# Side-chain substitutions in a nanobody designed against a cupin protein

The target was a Cupin 2 conserved barrel domain-containing protein from Streptomycetaceae.

Target sequence: MLVPAGADLVGAQGVRISERVSTATVGSARLCGFFATLGPGERTAVHHHAEEETVVLLTAGSCDVFSGAGLSGGVHMRVGDVVFIPSGCVHQVLAGPHGFTAFEVRSGGMDRTELVDPA

Starting nanobody, numbered sequentially along the chain: ELQLVESGGGLVQAGGSLTVSCAASGSTSSILLMGWSRQAPGKERELVAEIYRLGSIYYADTVKGRFTISRDNAKNTLYLQMNSLKPEDTAMYYCAAAIKDKKDREPFDYWGQGTQVTVSG

Folding the sequences together gives this model.
Amino acid sequence: MLVPAGADLVGAQGVRISERVSTATVGSARLCGFFATLGPGERTAVHHHAEEETVVLLTAGSCDVFSGAGLSGGVHMRVGDVVFIPSGCVHQVLAGPHGFTAFEVRSGGMDRTELVDPA
Amino acid sequence: ELQLVESGGGLVQAGGSLTVSCAASGSTSSILLMGWSRQAPGKERELVAEIYRLGSIYYADTVKGRFTISRDNAKNTLYLQMNSLKPEDTAMYYCAAAIKDKKDREPFDYWGQGTQVTVSG
Repeated sequence: MLVPAGADLVGAQGVRISERVSTATVGSARLCGFFATLGPGERTAVHHHAEEETVVLLTAGSCDVFSGAGLSGGVHMRVGDVVFIPSGCVHQVLAGPHGFTAFEVRSGGMDRTELVDPA
Repeated sequence: ELQLVESGGGLVQAGGSLTVSCAASGSTSSILLMGWSRQAPGKERELVAEIYRLGSIYYADTVKGRFTISRDNAKNTLYLQMNSLKPEDTAMYYCAAAIKDKKDREPFDYWGQGTQVTVSG
């Protein structure tokens, strides 16, 4: 099945979302899939997905993904890079100087985002 | 808390060079991104250059090739080396930083008080 474009919305962490795979679009029971976008220098809130795993493929631009206790870990993503974010992993994304677009797949729903104080 | 203090501004002739500095103190380990912005009288503040904690660098087109941003992590100091200065580079230069514990629609959370750069000629 070719997946049609779904709703445009903003996630609790602050990314702009273009919905693709969800219960609403294709009746998905166990996965969601969406494009996520941030503009230059924008940041997500610090957050995690308590029960959900996430795969991120960067499709345009660049970003830095900071993770772990005190956000001490970090990776730089370029186009074509894939990042796996385990359930419960505290993270924050900082868009590079030209912003980014990524395609994300998450186990469960897109709205399962919990904001976390990094301290 | 994070505090940013700029220094090194002054008067310089067109074609000259100047380096401004920004000393960061306090929660410097929380910094994800630092940069320089400038504001000339009667104009909006404009982004000049940025340096990301993981190494990405950005320059505005108006300064690319003439200005160099760098940082000394041991001294928690950000630099902007300005070469081939023009009268239109005259502005108050502000150091700014973004930190990991804030979400913001604006890229920067903390700003210095600024240092004046005046290019005559």

All structures and effects on binding described here were computed, not measured.

## 1. Ala98→Trp + Asp104→Gln

Computationally, the binder carrying Ala98→Trp + Asp104→Gln bound far less favorably than the starting design, which remained the parent (the best design so far). Both CDR3 residues had only grazed target Arg43, and the candidate could not be placed reliably. Tryptophan may have been too bulky, but its effect could not be separated from the lost charge at 104.

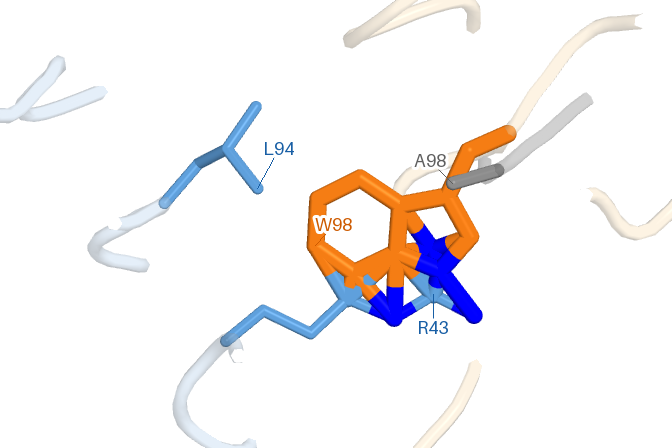
Ala98→Trp near target Arg43 and Leu94, with the old side chain gray, the new one orange and target residues blue. In every panel, a dashed line is a polar contact in that particular model; the text follows the consensus of the predictions, so the two can differ.

## 2. Asp101→Gly

Incorporating Asp101→Gly was predicted to boost affinity greatly, and this candidate became the parent. The CDR3 aspartate had rested against target Pro118, whereas glycine hydrogen-bonded through its backbone to target Gln92. Binder Lys103 also gained contact with target Thr44. Glycine can adopt backbone angles unfavorable to other residues, which may have let the loop settle closer.

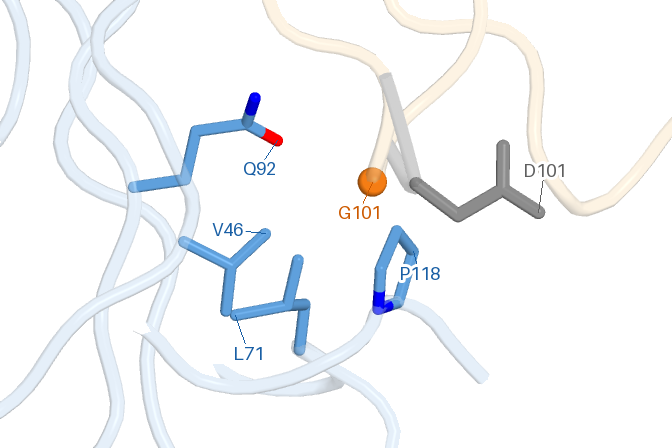
Asp101→Gly with target Val46, Leu71, Gln92 and Pro118.

## 3. Tyr52→Trp + Phe108→Leu

Predicted binding after Tyr52→Trp + Phe108→Leu was sharply reduced, and the parent stayed. In CDR2, Tyr52 had lain against target Leu94, Gly96 and Pro97 and hydrogen-bonded to the Ala95 backbone, while Phe108 in CDR3 had scarcely reached target Arg43. No dependable pose emerged. The larger indole plausibly fitted the tyrosine site poorly, although neither substitution was tested alone.

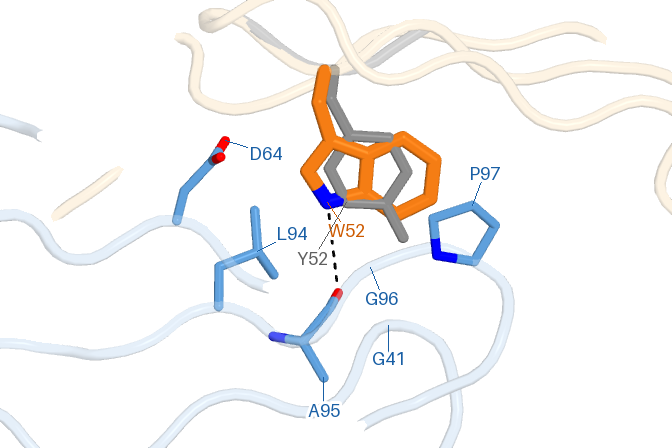
Tyr52→Trp beside target Leu94, Ala95, Gly96 and Pro97.

## 4. Lys102→Arg + Lys103→Ala

The effect of Lys102→Arg + Lys103→Ala was to lower predicted affinity, so neither CDR3 substitution was kept. Arg102 preserved the backbone hydrogen bond to target Gln92 but lost that to Arg43. The short Ala103 still touched target Ala45 but no longer reached Thr44. Either loss could have contributed.

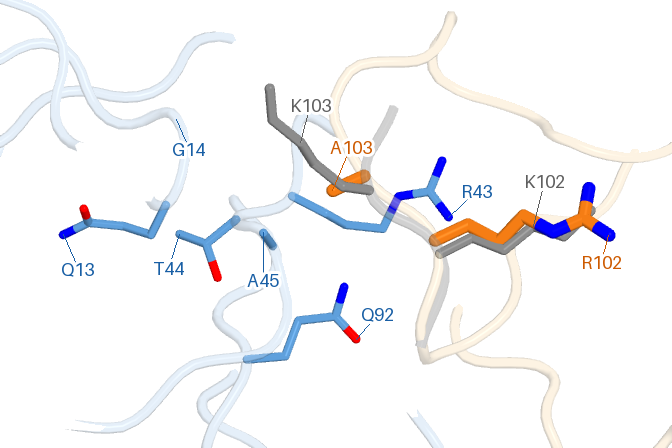
Lys102→Arg + Lys103→Ala with target Arg43, Thr44, Ala45 and Gln92.

## 5. Leu32→Glu + Ile99→Asp

The binder bearing Leu32→Glu + Ile99→Asp fell far short of the parent in predicted binding and was dropped. Leu32 in CDR1 had contacted target Phe66, and the backbone of Ile99 in CDR3 had hydrogen-bonded to target Arg43. The candidate had no trustworthy pose. A carboxylate is costly to remove from water, so glutamate probably suited the aromatic Phe66 poorly, though Asp99 may also have hurt.

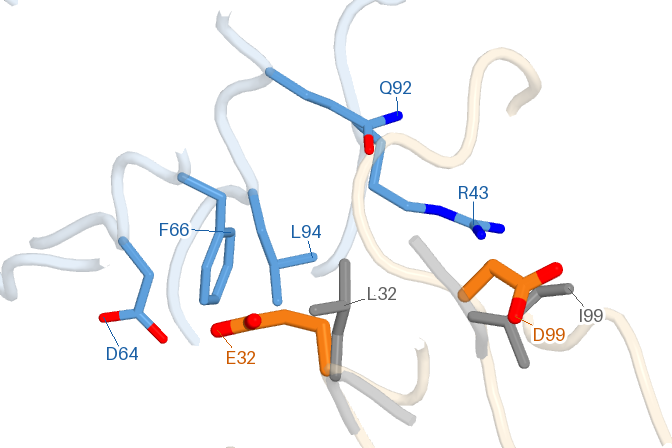
Leu32→Glu + Ile99→Asp laid onto the parent's pose, near target Arg43, Phe66 and Leu94.

## 6. Leu32→Ile + Lys103→Gln

Computationally, the binder carrying Leu32→Ile + Lys103→Gln bound more favorably than the parent and replaced it. Ile32 kept target Phe66 and also reached Leu94, suggesting that its different branching fitted this hydrophobic patch better. Gln103 lay against target Thr44 and Ala45 as lysine had, but without the charge. Either substitution could have supplied the gain.

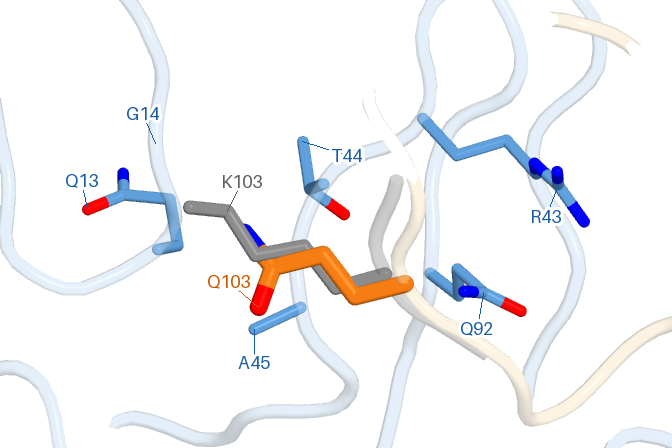
Lys103→Gln beside target Arg43, Thr44 and Ala45.

## 7. Tyr52→Arg + Ile99→Val

Incorporating Tyr52→Arg + Ile99→Val reduced predicted affinity, and the parent stayed. Arg52 retained target Leu94, Gly96 and the Ala95 hydrogen bond, but lost Pro97 and a hydrogen bond to the Gly96 backbone. Val99 preserved the backbone bond to target Arg43. Elsewhere, binder Lys100 lost its bond to target Leu71, and new CDR3 bonds to target Gln13 and Arg43 apparently did not compensate.

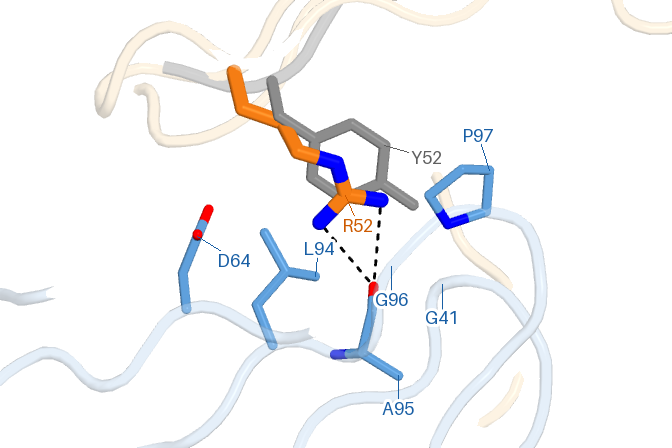
Tyr52→Arg with target Leu94, Ala95, Gly96 and Pro97.

## 8. Ser56→His + Arg105→Ser

Modelled binding after Ser56→His + Arg105→Ser was reduced, and neither substitution was kept. Ser56 had sat at the fringe of the CDR2 interface, whereas histidine touched and hydrogen-bonded to target Asp64 and His76. In CDR3, Ser105 removed a positive charge near target Arg16. Both changes looked helpful locally, but binder Tyr52 lost its hold on target Ala95 and Gly96, which may have outweighed them.

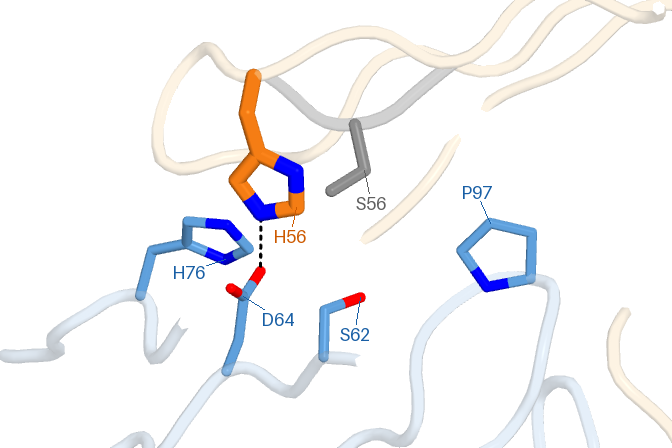
Ser56→His among target Ser62, Asp64, His76 and Pro97.

## 9. Leu54→Phe + Ile57→Leu

Together, Leu54→Phe + Ile57→Leu raised predicted affinity, and both CDR2 substitutions entered the parent. Phe54 met the same target residues as leucine had: Asp64, Phe66, Gly74, Val75 and His76. Position 57 still only brushed target Pro97, and binder Tyr52 lost its hydrogen bond to target Gly96. A broad ring may have covered the partly aromatic patch more fully, although Phe54 was not tested alone.

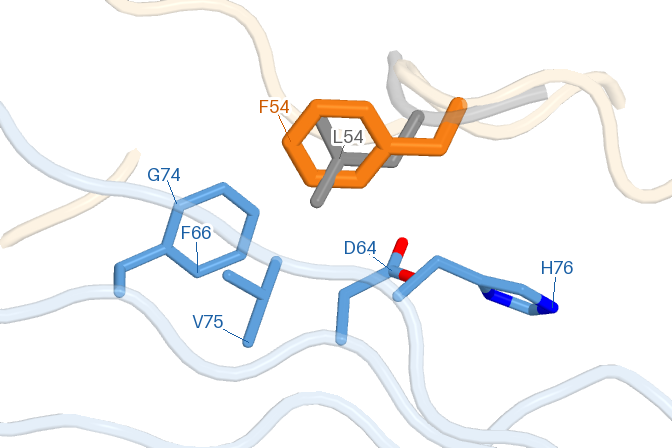
Leu54→Phe against target Asp64, Phe66, Gly74, Val75 and His76.

## 10. Gln103→Tyr

The binder bearing Gln103→Tyr performed like the parent in predicted binding, so glutamine stayed. In this parent's model, Gln103 touched target Val46 and hydrogen-bonded to the Val46 and Val116 backbones. Tyrosine instead lay along target Arg43, Thr44 and Ala45, while binder Lys102 and Pro107 gained backbone bonds to Arg43. The polar and aromatic arrangements appeared to be a roughly even trade.

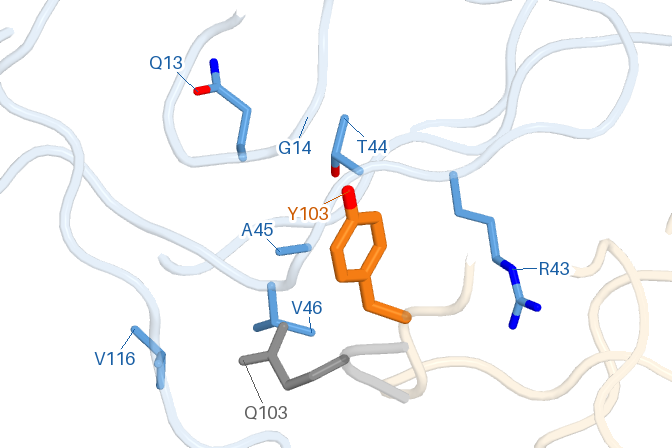
Gln103→Tyr with target Arg43, Thr44, Ala45, Val46 and Val116.

## 11. Tyr58→His + Lys100→Phe

Computationally, the binder carrying Tyr58→His + Lys100→Phe bound far less favorably than the parent and was discarded. His58 in CDR2 made fuller contact with target Pro97. In CDR3, Phe100 touched target Phe66, Leu71 and Gln92 but gave up lysine's hydrogen bonds to the Gly70 and Leu71 backbones. A phenyl ring cannot replace an ammonium group as a donor to carbonyls, which plausibly explained the loss, though His58 could have contributed.

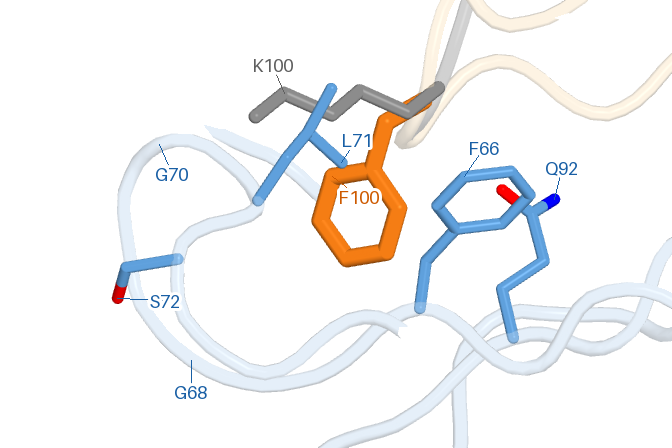
Lys100→Phe near target Phe66, Gly70, Leu71 and Gln92.

## 12. Lys102→Asn + Gln103→Phe

Incorporating Lys102→Asn + Gln103→Phe was predicted to reduce affinity greatly, leaving the parent in place. Asn102 kept the backbone bond to target Gln92 and added one to Arg43. Phe103 exchanged target Val46 and Val116 for Arg43, Thr44 and Ala45, as tyrosine had done without penalty. The contacts therefore did not explain the result, and either the lost lysine or the ring's lack of a hydroxyl may have mattered.

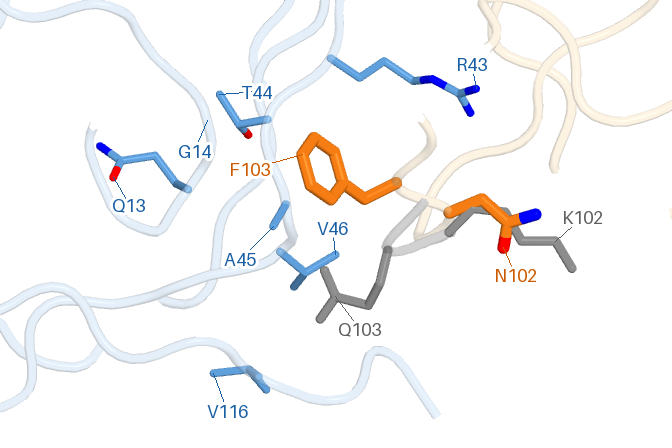
Lys102→Asn + Gln103→Phe with target Arg43, Thr44, Ala45, Val46 and Val116.

## 13. Ile99→Gly

Predicted binding after Ile99→Gly was reduced, so isoleucine stayed. The backbone hydrogen bond to target Arg43 survived, but binder Gln103 lost its contacts with target Val46. Isoleucine's branched side chain restricts backbone motion, so it may have served to hold CDR3 in shape.

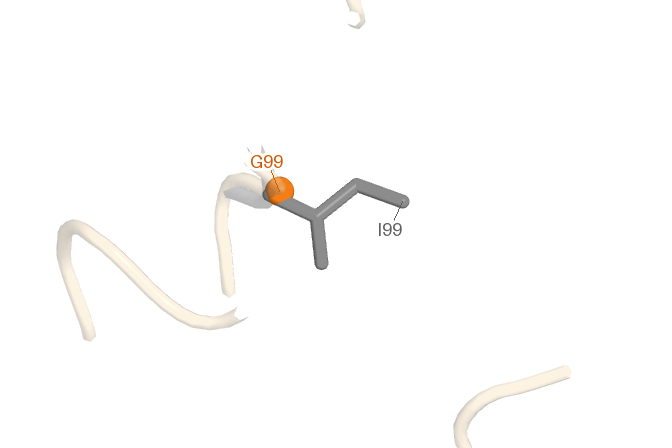
Ile99→Gly, with no target residue near enough to be drawn.

## 14. Tyr52→Val + Tyr58→Trp

The effect of Tyr52→Val + Tyr58→Trp was a steep fall in predicted affinity, and both were rejected. The candidate could not be positioned with confidence. Valine was probably too short to span target Leu94 to Pro97, and its side chain could not hydrogen-bond to Ala95. Tyr58 had only skimmed target Pro97, but extra bulk there may also have interfered.

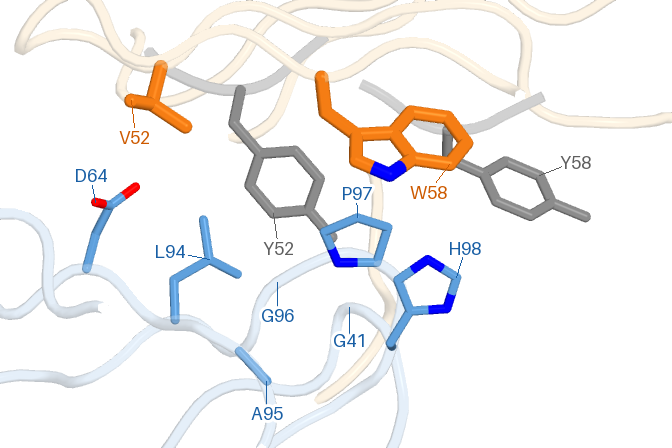
Tyr52→Val + Tyr58→Trp near target Leu94, Ala95, Gly96 and Pro97.

## 15. Tyr52→Arg

The binder bearing Tyr52→Arg underperformed the parent by a wide margin in the predictions, so tyrosine stayed. Arginine again kept target Leu94, Ala95 and Gly96 but missed Pro97. Binder Ser56 also left Pro97, and Lys100 and Gln103 lost hydrogen bonds to target Leu71 and Val46, respectively. A new salt bridge from binder Arg105 to target Glu42 did not rescue the candidate. This single substitution suggested that the ring mattered beyond its hydrogen bond, perhaps because aromatic faces pair well with proline.

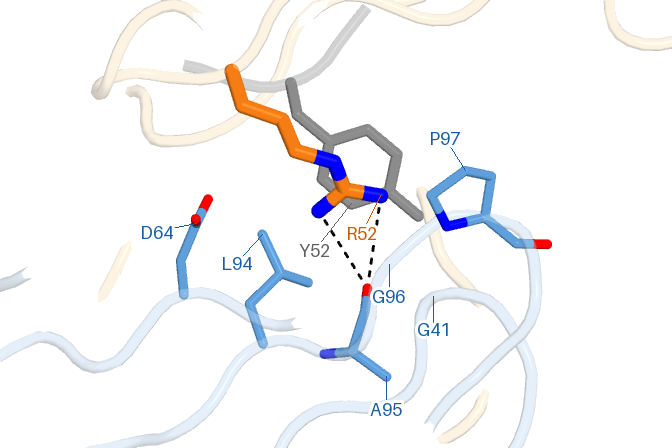
Tyr52→Arg beside target Gly41, Leu94, Ala95, Gly96 and Pro97.

## 16. Ser56→Arg

Computationally, the binder carrying Ser56→Arg bound far less favorably than the parent, and serine was retained. In this parent, Ser56 rested on target Pro97. Arginine instead touched and hydrogen-bonded to target His76, while binder Gln103 lost target Val46. As with histidine, a larger residue here gained local contacts while others disappeared, suggesting that a small side chain let the binder seat better.

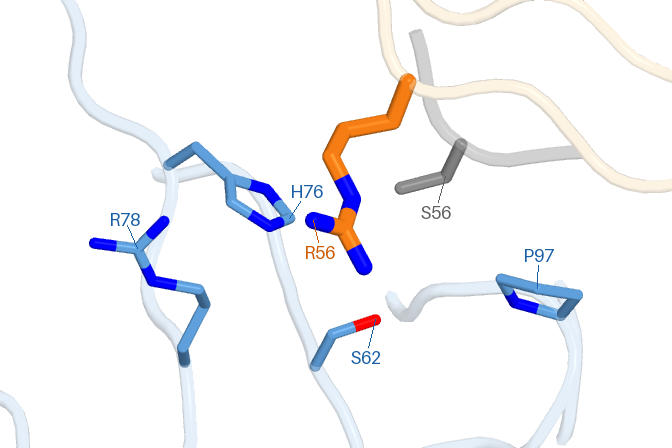
Ser56→Arg among target Ser62, His76, Arg78 and Pro97.

## 17. Tyr52→Arg + Asp109→Asn

Incorporating Tyr52→Arg + Asp109→Asn sharply reduced computed affinity, and the parent stayed. Arg52 again lacked contact with target Pro97. In CDR3, neutral Asn109 made only a hydrogen bond to target Arg43 where aspartate had formed a salt bridge, and binder Ile99 lost its bond to that arginine, though Asp104 gained one. Because Tyr52→Arg alone had been very damaging, the cost of the salt bridge remained uncertain.

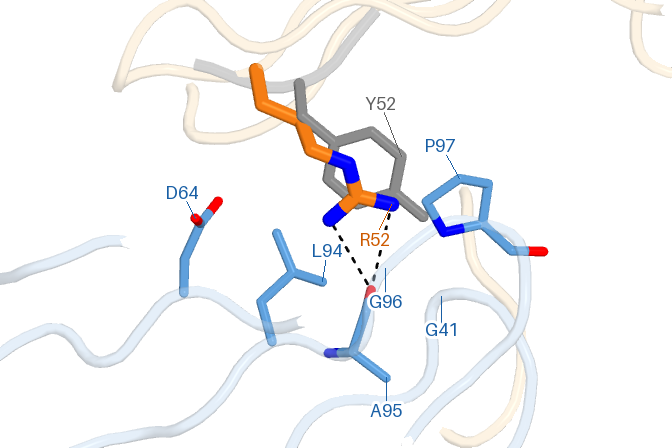
Tyr52→Arg with target Asp64, Leu94, Ala95, Gly96 and Pro97.

## 18. Phe54→Tyr + Gln103→Met

Modelled binding after Phe54→Tyr + Gln103→Met was reduced, and neither substitution was kept. Tyr54 covered the same target patch as phenylalanine, with no hydrogen bond to the target for its added hydroxyl. Met103 touched target Ala45 and lost glutamine's bonds to Val46 and Val116. An unsatisfied hydroxyl, poorly compensated bonds at 103, or both could have been responsible.

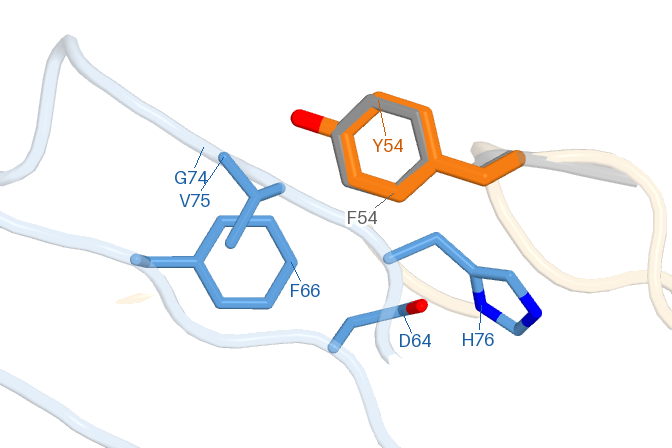
Phe54→Tyr against target Asp64, Phe66, Gly74, Val75 and His76.

## 19. Ile32→Leu + Tyr52→Asp

Together, Ile32→Leu + Tyr52→Asp lowered predicted affinity greatly, and the parent stayed. Leu32 kept target Phe66 but lost Leu94. Asp52 left the tyrosine site and lay against target Asp64, bringing like charges together, and the binder shifted on the target. Repulsion and the missing ring probably both hurt, and the reversion at 32 may have added to the loss.

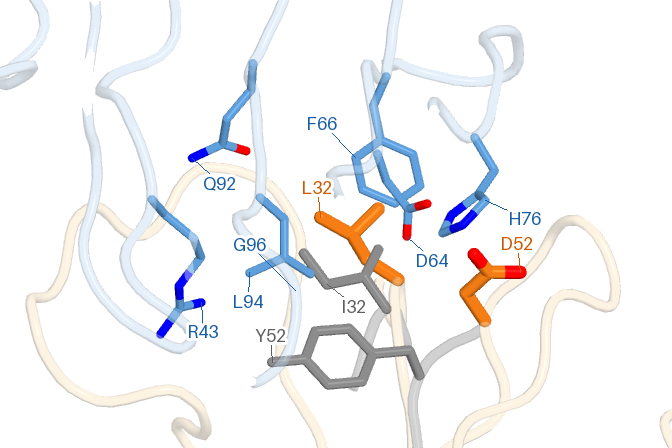
Ile32→Leu + Tyr52→Asp near target Asp64, Phe66, Leu94 and Gly96.

## The resulting design and what the target favored

The best design overall was candidate 9, which carried Leu32→Ile + Leu54→Phe + Ile57→Leu + Asp101→Gly + Lys103→Gln. Its predicted binding was far better than that of the starting nanobody, and its interface was modelled with confidence.

Final sequence: ELQLVESGGGLVQAGGSLTVSCAASGSTSSIILMGWSRQAPGKERELVAEIYRFGSLYYADTVKGRFTISRDNAKNTLYLQMNSLKPEDTAMYYCAAAIKGKQDREPFDYWGQGTQVTVSG

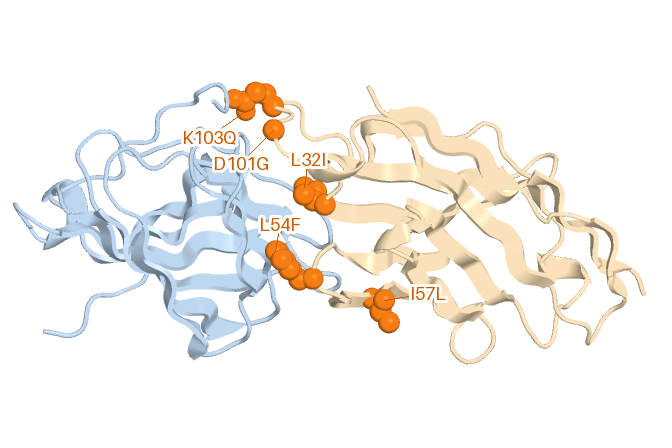
The whole final complex, with the target pale blue, the binder pale orange and side chains that differ from the start as orange spheres.

In CDR1 and CDR2, the predictions favored hydrophobic and aromatic side chains. Binder Ile32 bridged target Phe66 and Leu94, and binder Phe54 covered the patch around target Phe66 and His76, although each arrived with a second substitution. The clearest preference was for Tyr52, which combined ring contact along target Leu94 to Pro97 with a hydrogen bond to the Ala95 backbone. Every candidate that replaced it fared worse. Nearby, position 56 did best as a small serine.

In CDR3, the predictions favored a loop able to hydrogen-bond through its backbone to target Arg43 and Gln92. Glycine helped greatly at 101 but hurt at 99, where isoleucine was preferred. The best design also kept Lys100 as a donor to the target Gly70 and Leu71 backbones and Asp109 as a charged partner for target Arg43, though neither was varied alone. Position 103 accepted glutamine or tyrosine.

The changes to avoid, on these predictions, were replacing Tyr52, enlarging Ser56 and removing the side chain at 99. Paired substitutions also argued, less directly, against acidic residues on the hydrophobic patch and against trading the hydrogen bonds of Lys100 for nonpolar contact.